# Nanobody substitutions against an HMA domain

An arginine on the first strand of the target sits among acidic side chains from the starting binder's CDR1 and CDR3. The target is an HMA domain-containing protein from a candidate division Zixibacteria bacterium, and the binder is a nanobody. All structures and binding effects here come from computation, not measurement.

Target sequence: MKRLKITGMKCPECAQTIKNSLEKVDGVDSALVDLDKDEATIMFEGSGPNDEALITAVKDSGYTADVITPTSKK

Starting nanobody: QVQLQESGGGLVQPGGSLRLSCAASGSIAGMDIVGWYRQDPGKGRELVALIFSSGYLYYAGSVKGRFTISRDNAKNTVYLEMSSLKPEDTAVYYCNAEVRSGTITADDFWGQGTQVTVSS

Co-folded model of the target and the binder:
């Protein structure tokens, strides 16, 4: 999975619009958009979507996305 | 530091069932997303199922209807109940947990893996 921080998302309709745009990106199986956390989670099988494609899909919807970077812990 | 330990793997016949457990050393209730991945020989890790802190569930298409993910916060344990097992489900199964640590950062924890083999 991949996670995005989304700026400017203020309503349920915004969340649905972003979800629809993200799910059109090649390699995305589904997206869960959380309005309260200002986040999206991208679920995929295989190699998955390109980070820039995800950022672009959110930007084209009228919002801003940053990739949440995981750091592996012991 | 959170440590994850998988258990419950083994050898089963096609059509059989197994229950995998993922015990956490820290509070599982504070983890944003907990899930199961699997790795076939010669392939990368594939997402199998997720359970979100909100209670939302995700299943990969290949396991939907056959696998069930659940959580017991009192035991700090996440489960994967696998039924109608197929030879294609043969893999090492890994537990994963992710916790937000900053504005655009997260901490990612992995277990050591448990082998599931489906064979006659």
């Amino acid at each position: 999975m991949k996670r995005l921080k989304i700026t400017g998302m203020k309503c349920p309709e915004c969340a649905q619009t972003i979800k629809n745009s993200l799910e059109k990106v090649d390699g995305v199986d589904s997206a869960l958009v959380d309005l309260d956390k200002d986040e999206a989670t991208i679920m995929f099988e295989g190699s998955g979507p390109n980070d820039e494609a995800l950022i672009t899909a959110v930007k084209d919807s009228g919002y801003t996305a940053d990739v949440i970077t995981p750091t592996s812990k012991k | 530091q959170v440590q994850l330990q998988e258990s419950g793997g083994g050898l089963v016949q096609p059509g059989g069932s197994l229950r995998l457990s993922c015990a956490a050393s820290g509070s599982i209730a504070g983890m944003d997303i907990v899930g199961w991945y699997r790795q076939d020989p010669g392939k990368g890790r594939e997402l199998v199922a997720l359970i979100f802190s909100s209670g939302y569930l995700y299943y990969a298409g290949s396991v939907k209807g056959r696998f069930t993910i659940s959580r017991d916060n009192a035991k700090n344990t996440v489960y994967l109940e696998m039924s109608s097992l197929k030879p294609e489900d043969t893999a090492v199964y890994y537990c994963n947990a992710e916790v937000r640590s900053g504005t655009i950062t997260a901490d990612d924890f992995w277990g050591q893996g448990t082998q599931v083999t489906v064979s006659s």

Numbering is sequential along each chain, without an antibody scheme. Residues belong to the binder unless marked as the target's. Each variant is made from, and compared with, the incumbent: the best design so far.

## CDR3 and the target's tail

Problem. Take T to R at position 103 and I to T at position 104, in CDR3. T103 grazes target K5; I104 rests against target D66 and pairs its backbone with target T69. Is the predicted binding stronger, weaker or unchanged?

Solution. Stronger, and this becomes the incumbent. R103 forms a salt bridge with target D66, while T104 keeps the old contacts. A more polar surface may suit that aspartate, but neither substitution can be credited alone.

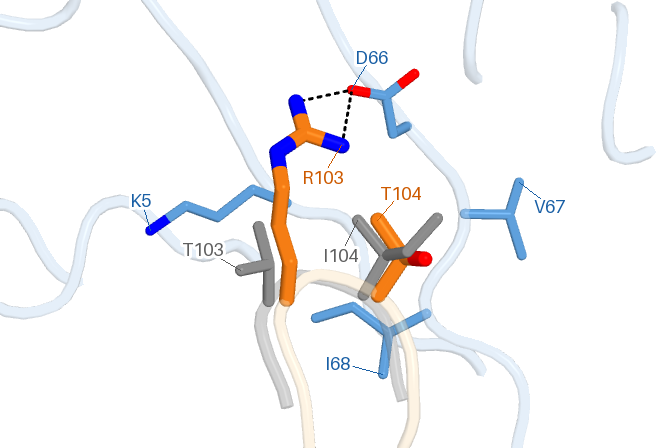
Positions 103 and 104 change to R and T near target K5, D66 and I68, with old side chains gray, new ones orange and target residues blue. Only one of the repeated predictions is pictured each time, with dashes for its possible hydrogen bonds; a bond that most other predictions lack is treated as absent in the text.

Problem. Consider D to E at position 32 in CDR1, D to Q at position 107 and F to P at position 109. D32 forms a salt bridge with target R3; D107 and F109 lie against target K73. Is stronger binding likely?

Solution. No, it is predicted to weaken. E32 trades target R3 for target K37 and approaches the like-charged target D34. Q107 and P109 make no lasting contact, which may loosen the hold on the target's tail.

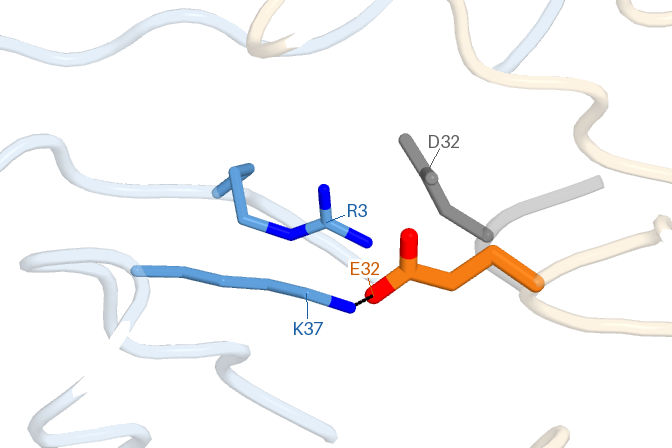
D to E at position 32, with target R3 and K37.

Problem. Evaluate D to E at position 108, where D108 touches target P70 and makes backbone hydrogen bonds with target T71 and K73. Is the modelled binder better, worse or equivalent?

Solution. Better, so E108 is carried forward. It preserves those contacts and adds a hydrogen bond to target S72. The extra methylene probably supplies the reach without disturbing the backbone.

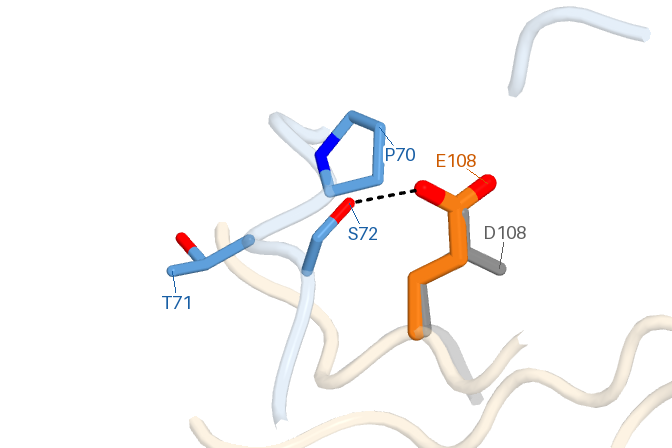
D to E at position 108, with target P70, T71 and S72.

Problem. V99, in CDR3, only brushes target R3. Is the variant with V to R at position 99 predicted to be the better binder?

Solution. No, it is predicted to be comparable, and the incumbent stays. R99 is just as marginal a neighbour of target R3, probably too far away for its charge to matter.

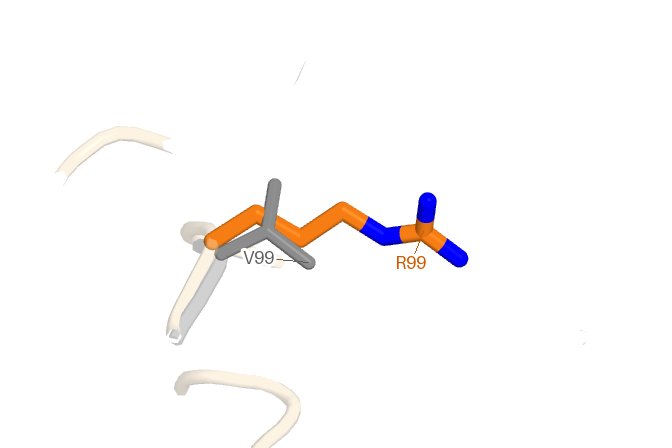
V to R at position 99, with no target residue close enough to draw.

## The loops over the target's strands

Problem. Combine D to E at position 32, T to H at position 105 and A to Q at position 106. D32 pairs with target R3, T105 skims target I68 and T69, and A106's backbone bonds to target T69 and T71. Which way does the predicted affinity move?

Solution. Sharply downward. E32 bridges target R3 and K37 but nears the acidic target E39, and H105 bonds to target T71. Q106 presses on target R3 and loses the backbone bond to target T69. Framework Y37 and E46 also lose hydrogen bonds, suggesting that the binder sits differently.

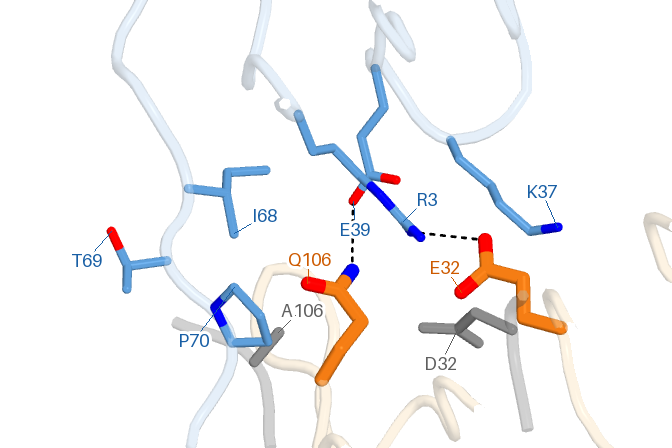
A to Q at position 106 and D to E at position 32, with target R3, K37, E39 and T69.

Problem. Try L to S at position 50 and Y to W at position 58, in CDR2, with E to R at position 98 in CDR3. L50 covers target M1 and M43; Y58 bonds to target D29 and touches target M43; E98 touches target M1 and forms a salt bridge with target R3. Does the model show an improvement or a liability?

Solution. A large liability. W58 keeps the hydrogen bond and reaches target F44 and E45, but S50 hardly meets the methionines, and R98 leaves its partners for target P70. Lost hydrophobic cover and a reversed charge are both plausible causes.

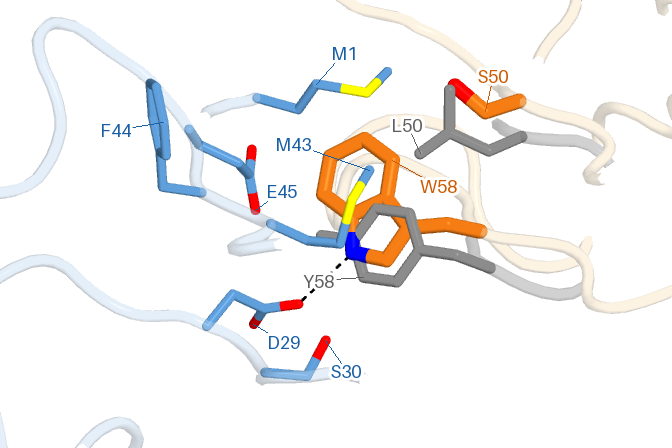
Y to W at position 58 and L to S at position 50, with target M1, D29 and M43.

Problem. Take M to I at position 31, E to D at position 98 and T to N at position 104. M31, in CDR1, has no regular partner; E98 engages target M1 and R3; T104 meets target D66 and T69. Classify the predicted binding as stronger, weaker or unchanged.

Solution. Much weaker. I31 remains uninvolved and D98 keeps its contacts, but N104 leaves target D66. Further along, D107 loses its salt bridge with target K73, and E108 its bond to target S72. The shorter acid or the asparagine may be displacing CDR3.

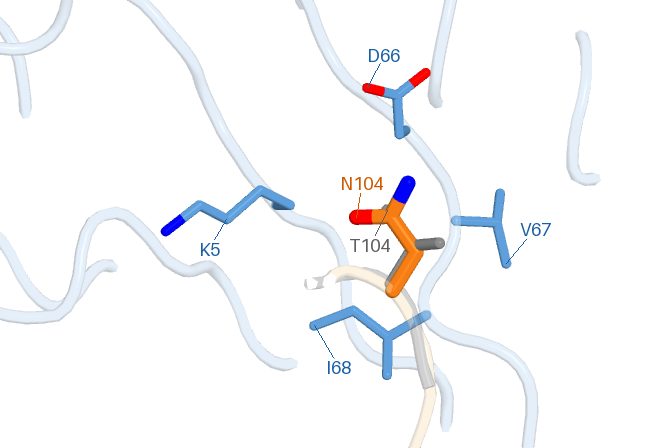
T to N at position 104, with target K5, D66 and I68.

## The middle of CDR3 and the CDR2 patch

Problem. A106 engages target T69 and T71 through its backbone. Is A to Y at position 106 likely to strengthen binding?

Solution. No, weaker binding is predicted. Y106 touches target R3, E39 and P70 and hydrogen-bonds to target E39, yet loses the backbone bond to target T69. R100 no longer lies against target R3 and I68. The ring seems to gain its contacts by crowding out existing ones.

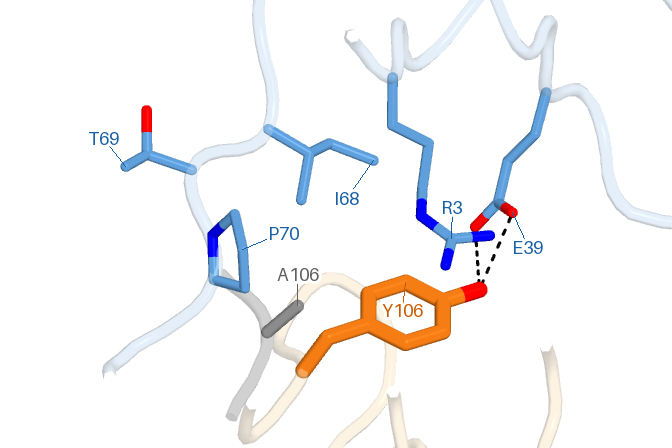
A to Y at position 106, with target R3, E39, I68 and P70.

Problem. Evaluate F to D at position 52 in CDR2, T to P at position 104 and T to E at position 105. F52 rests on target L32 and T41, T104 meets target D66 and T69, and T105 sits loosely by target I68 and T69. Better, worse or equivalent in the prediction?

Solution. Far worse. E105 bonds to target T71, but D52 scarcely reaches target L32 and P104 loses contact. Proline lacks the amide hydrogen used in strand pairing, and aspartate is a poor partner for leucine; either could contribute.

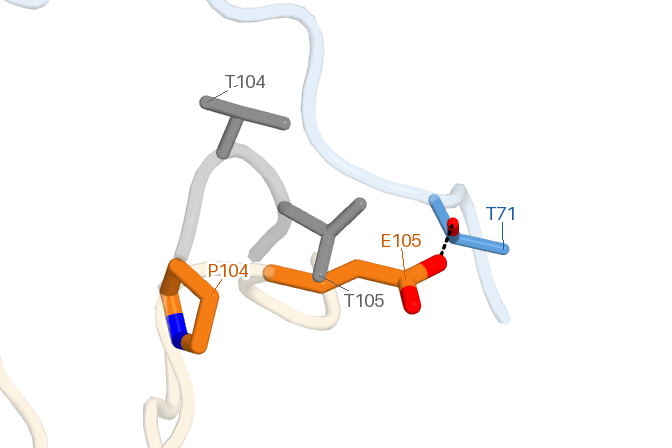
T to P at position 104 and T to E at position 105 near target T71, with the old binder laid onto the new pose.

Problem. Pair F to Y at position 52 with E to V at position 98. F52 contacts target L32 and T41, and E98 contacts target M1 and R3. Is this variant predicted to bind better?

Solution. No, far worse. Y52 keeps the ring's contacts, while V98 retains only target M1. Removing a polar partner from target R3 is the visible suspect, though a cost from the added hydroxyl cannot be excluded.

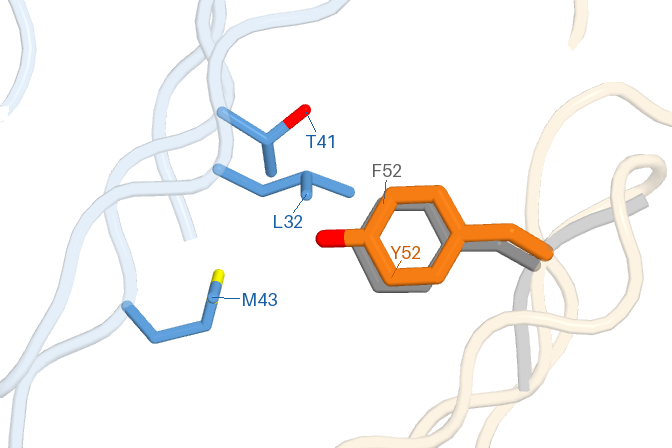
F to Y at position 52, with target L32, T41 and M43.

Problem. Make A to R at position 106 and D to E at position 107. A106 pairs with the backbone of target T69 and T71, and D107 forms a salt bridge with target K73. Where does the computed affinity go?

Solution. Steeply down. E107 keeps its bridge and R106 gains one to target E39, but R106 also approaches the positive target R3 and gives up target T69. I33 and R100 lose their packing against target R3, so crowding and repulsion probably outweigh the gain.

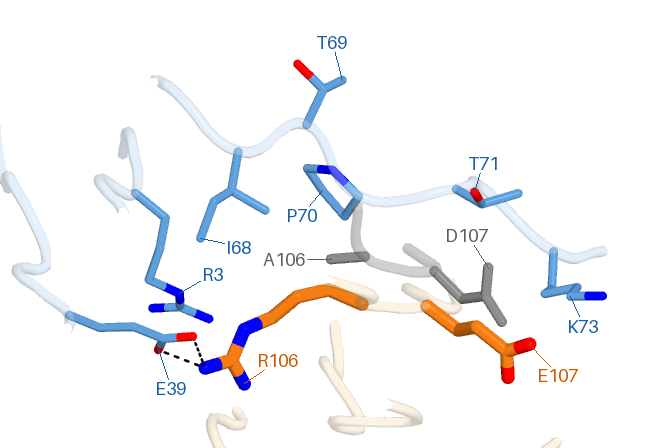
A to R at position 106 and D to E at position 107, with target R3, E39 and K73.

Problem. Consider T to I at position 105 and A to W at position 106. T105 grazes target I68 and T69, while A106 bonds to target T69 and T71. Are these expected to help binding or hinder it?

Solution. They are predicted to hinder it greatly. I105 only brushes target T71. W106 spreads across target R3, I68, T69 and P70, but the backbone bond to target T69 goes, as do the contacts of Y37 and L50 with target M1. Bulk again appears to unseat the binder.

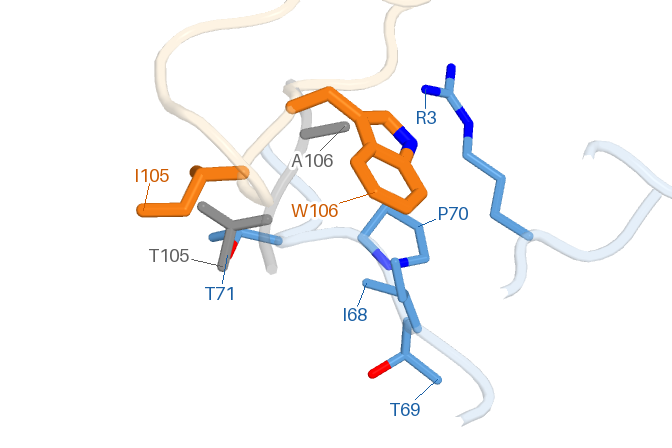
A to W at position 106 and T to I at position 105 near target R3, I68 and P70, with the old binder laid onto the new pose.

## The base and arms of CDR3

Problem. Combine M to I at position 31, E to Q at position 98 and V to R at position 99. M31 is out of contact, E98 touches target M1 and bridges to target R3, and V99 skims target R3. Is the modelled binding stronger, weaker or unchanged?

Solution. Stronger, and all three substitutions enter the incumbent. Q98 keeps target M1 and replaces the salt bridge with a hydrogen bond to target R3; I31 and R99 make no steady contact. Position 98 thus seems to need glutamate's length and polarity more than its charge. The contacts do not explain the gain itself.

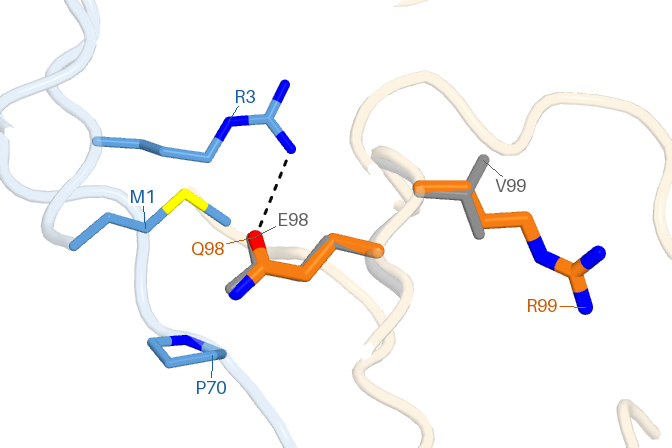
E to Q at position 98 and V to R at position 99, with target M1, R3 and P70.

Problem. Take Y to E at position 58, A to M at position 106 and E to T at position 108. Y58 meets target D29 and M43, A106 bonds to target T69 and T71, and E108 runs along target P70 to K73. Is binding likely to strengthen?

Solution. No, it is predicted to weaken greatly. M106 keeps its backbone bonds and touches target R3, I68 and P70. However, E58 abandons target D29, plausibly through repulsion, and T108 loses its hydrogen bonds to the tail. A60 and G61 also release target E45, so both ends of the interface suffer.

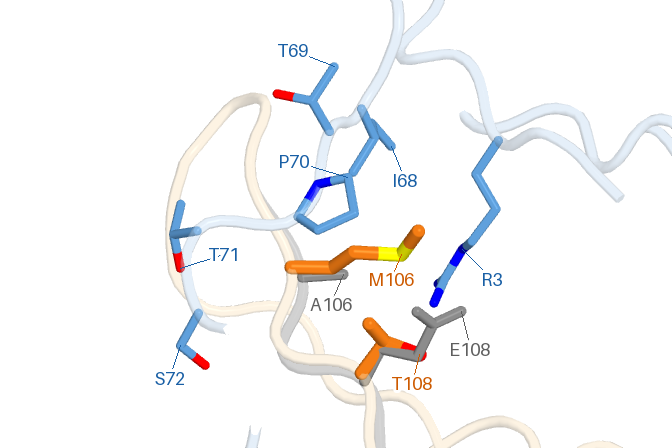
A to M at position 106 and E to T at position 108, with target R3, P70, T71 and S72.

Problem. Evaluate Y to I at position 56 in CDR2 and A to L at position 106. Y56 leans on target L32, and A106 pairs with target T69 and T71. Is the predicted binder better, worse or equivalent?

Solution. Worse. I56 still touches target L32, and L106 keeps its backbone bonds while meeting target I68 and P70. Yet D107 loses target K73 and E108 loses target P70. Leucine may displace its neighbours, although the substitution at position 56 could share the blame.

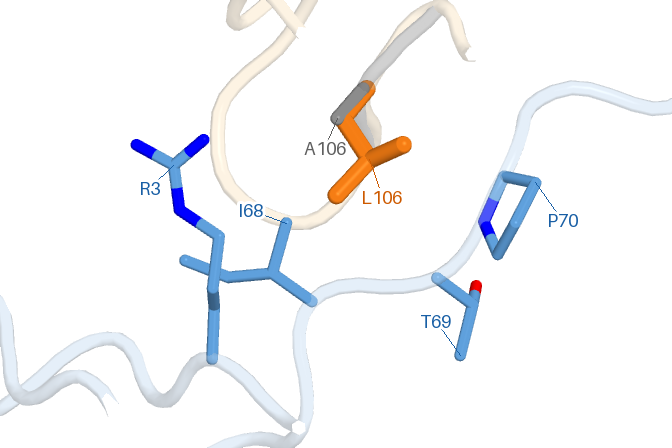
A to L at position 106, with target R3, I68, T69 and P70.

Problem. R103 forms a salt bridge with target D66. Is the variant with R to P at position 103 predicted to bind better?

Solution. No, comparably, so R103 stays. P103 merely grazes target K5 and I68. The bridge may be worth little, or a stiffer loop may compensate for its loss.

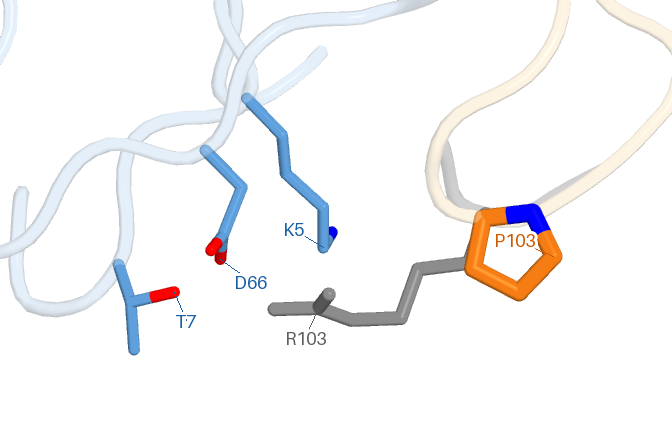
R to P at position 103, with target K5, T7 and D66.

## What the target wants

The best design carries I31, Q98, R99, R103, T104 and E108, and is predicted to bind far better than the start.

Final sequence: QVQLQESGGGLVQPGGSLRLSCAASGSIAGIDIVGWYRQDPGKGRELVALIFSSGYLYYAGSVKGRFTISRDNAKNTVYLEMSSLKPEDTAVYYCNAQRRSGRTTADEFWGQGTQVTVSS

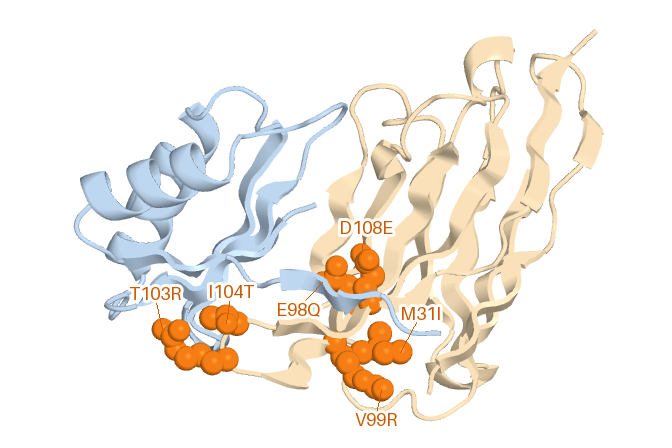
The final complex, with the target pale blue, the binder pale orange and side chains that differ from the start as orange spheres.

The predictions favor a CDR3 whose backbone at positions 104, 106 and 108 pairs with target T69, T71 and K73. They favor threonine at 104, small alanine at 106, and glutamate at 108 to reach target S72. D107 and F109 flank target K73. Around target R3, they favor D32 and a long polar side chain at 98, with R100 bridging to target E39. Positions 99 and 103 appear tolerant.

Elsewhere, the favored design keeps I33, L47 and L50 against target M1 or M43, and aromatic rings at 52, 56 and 58 over target L32, T41 and D29, though none of these is tested alone.

The predictions discourage bulk at 106, proline at 104, acids at 52 or 58, and a short or positive side chain at 98, with most of this evidence coming from combined substitutions. Above all, they disfavor new contacts that come at the expense of the existing pairing along CDR3.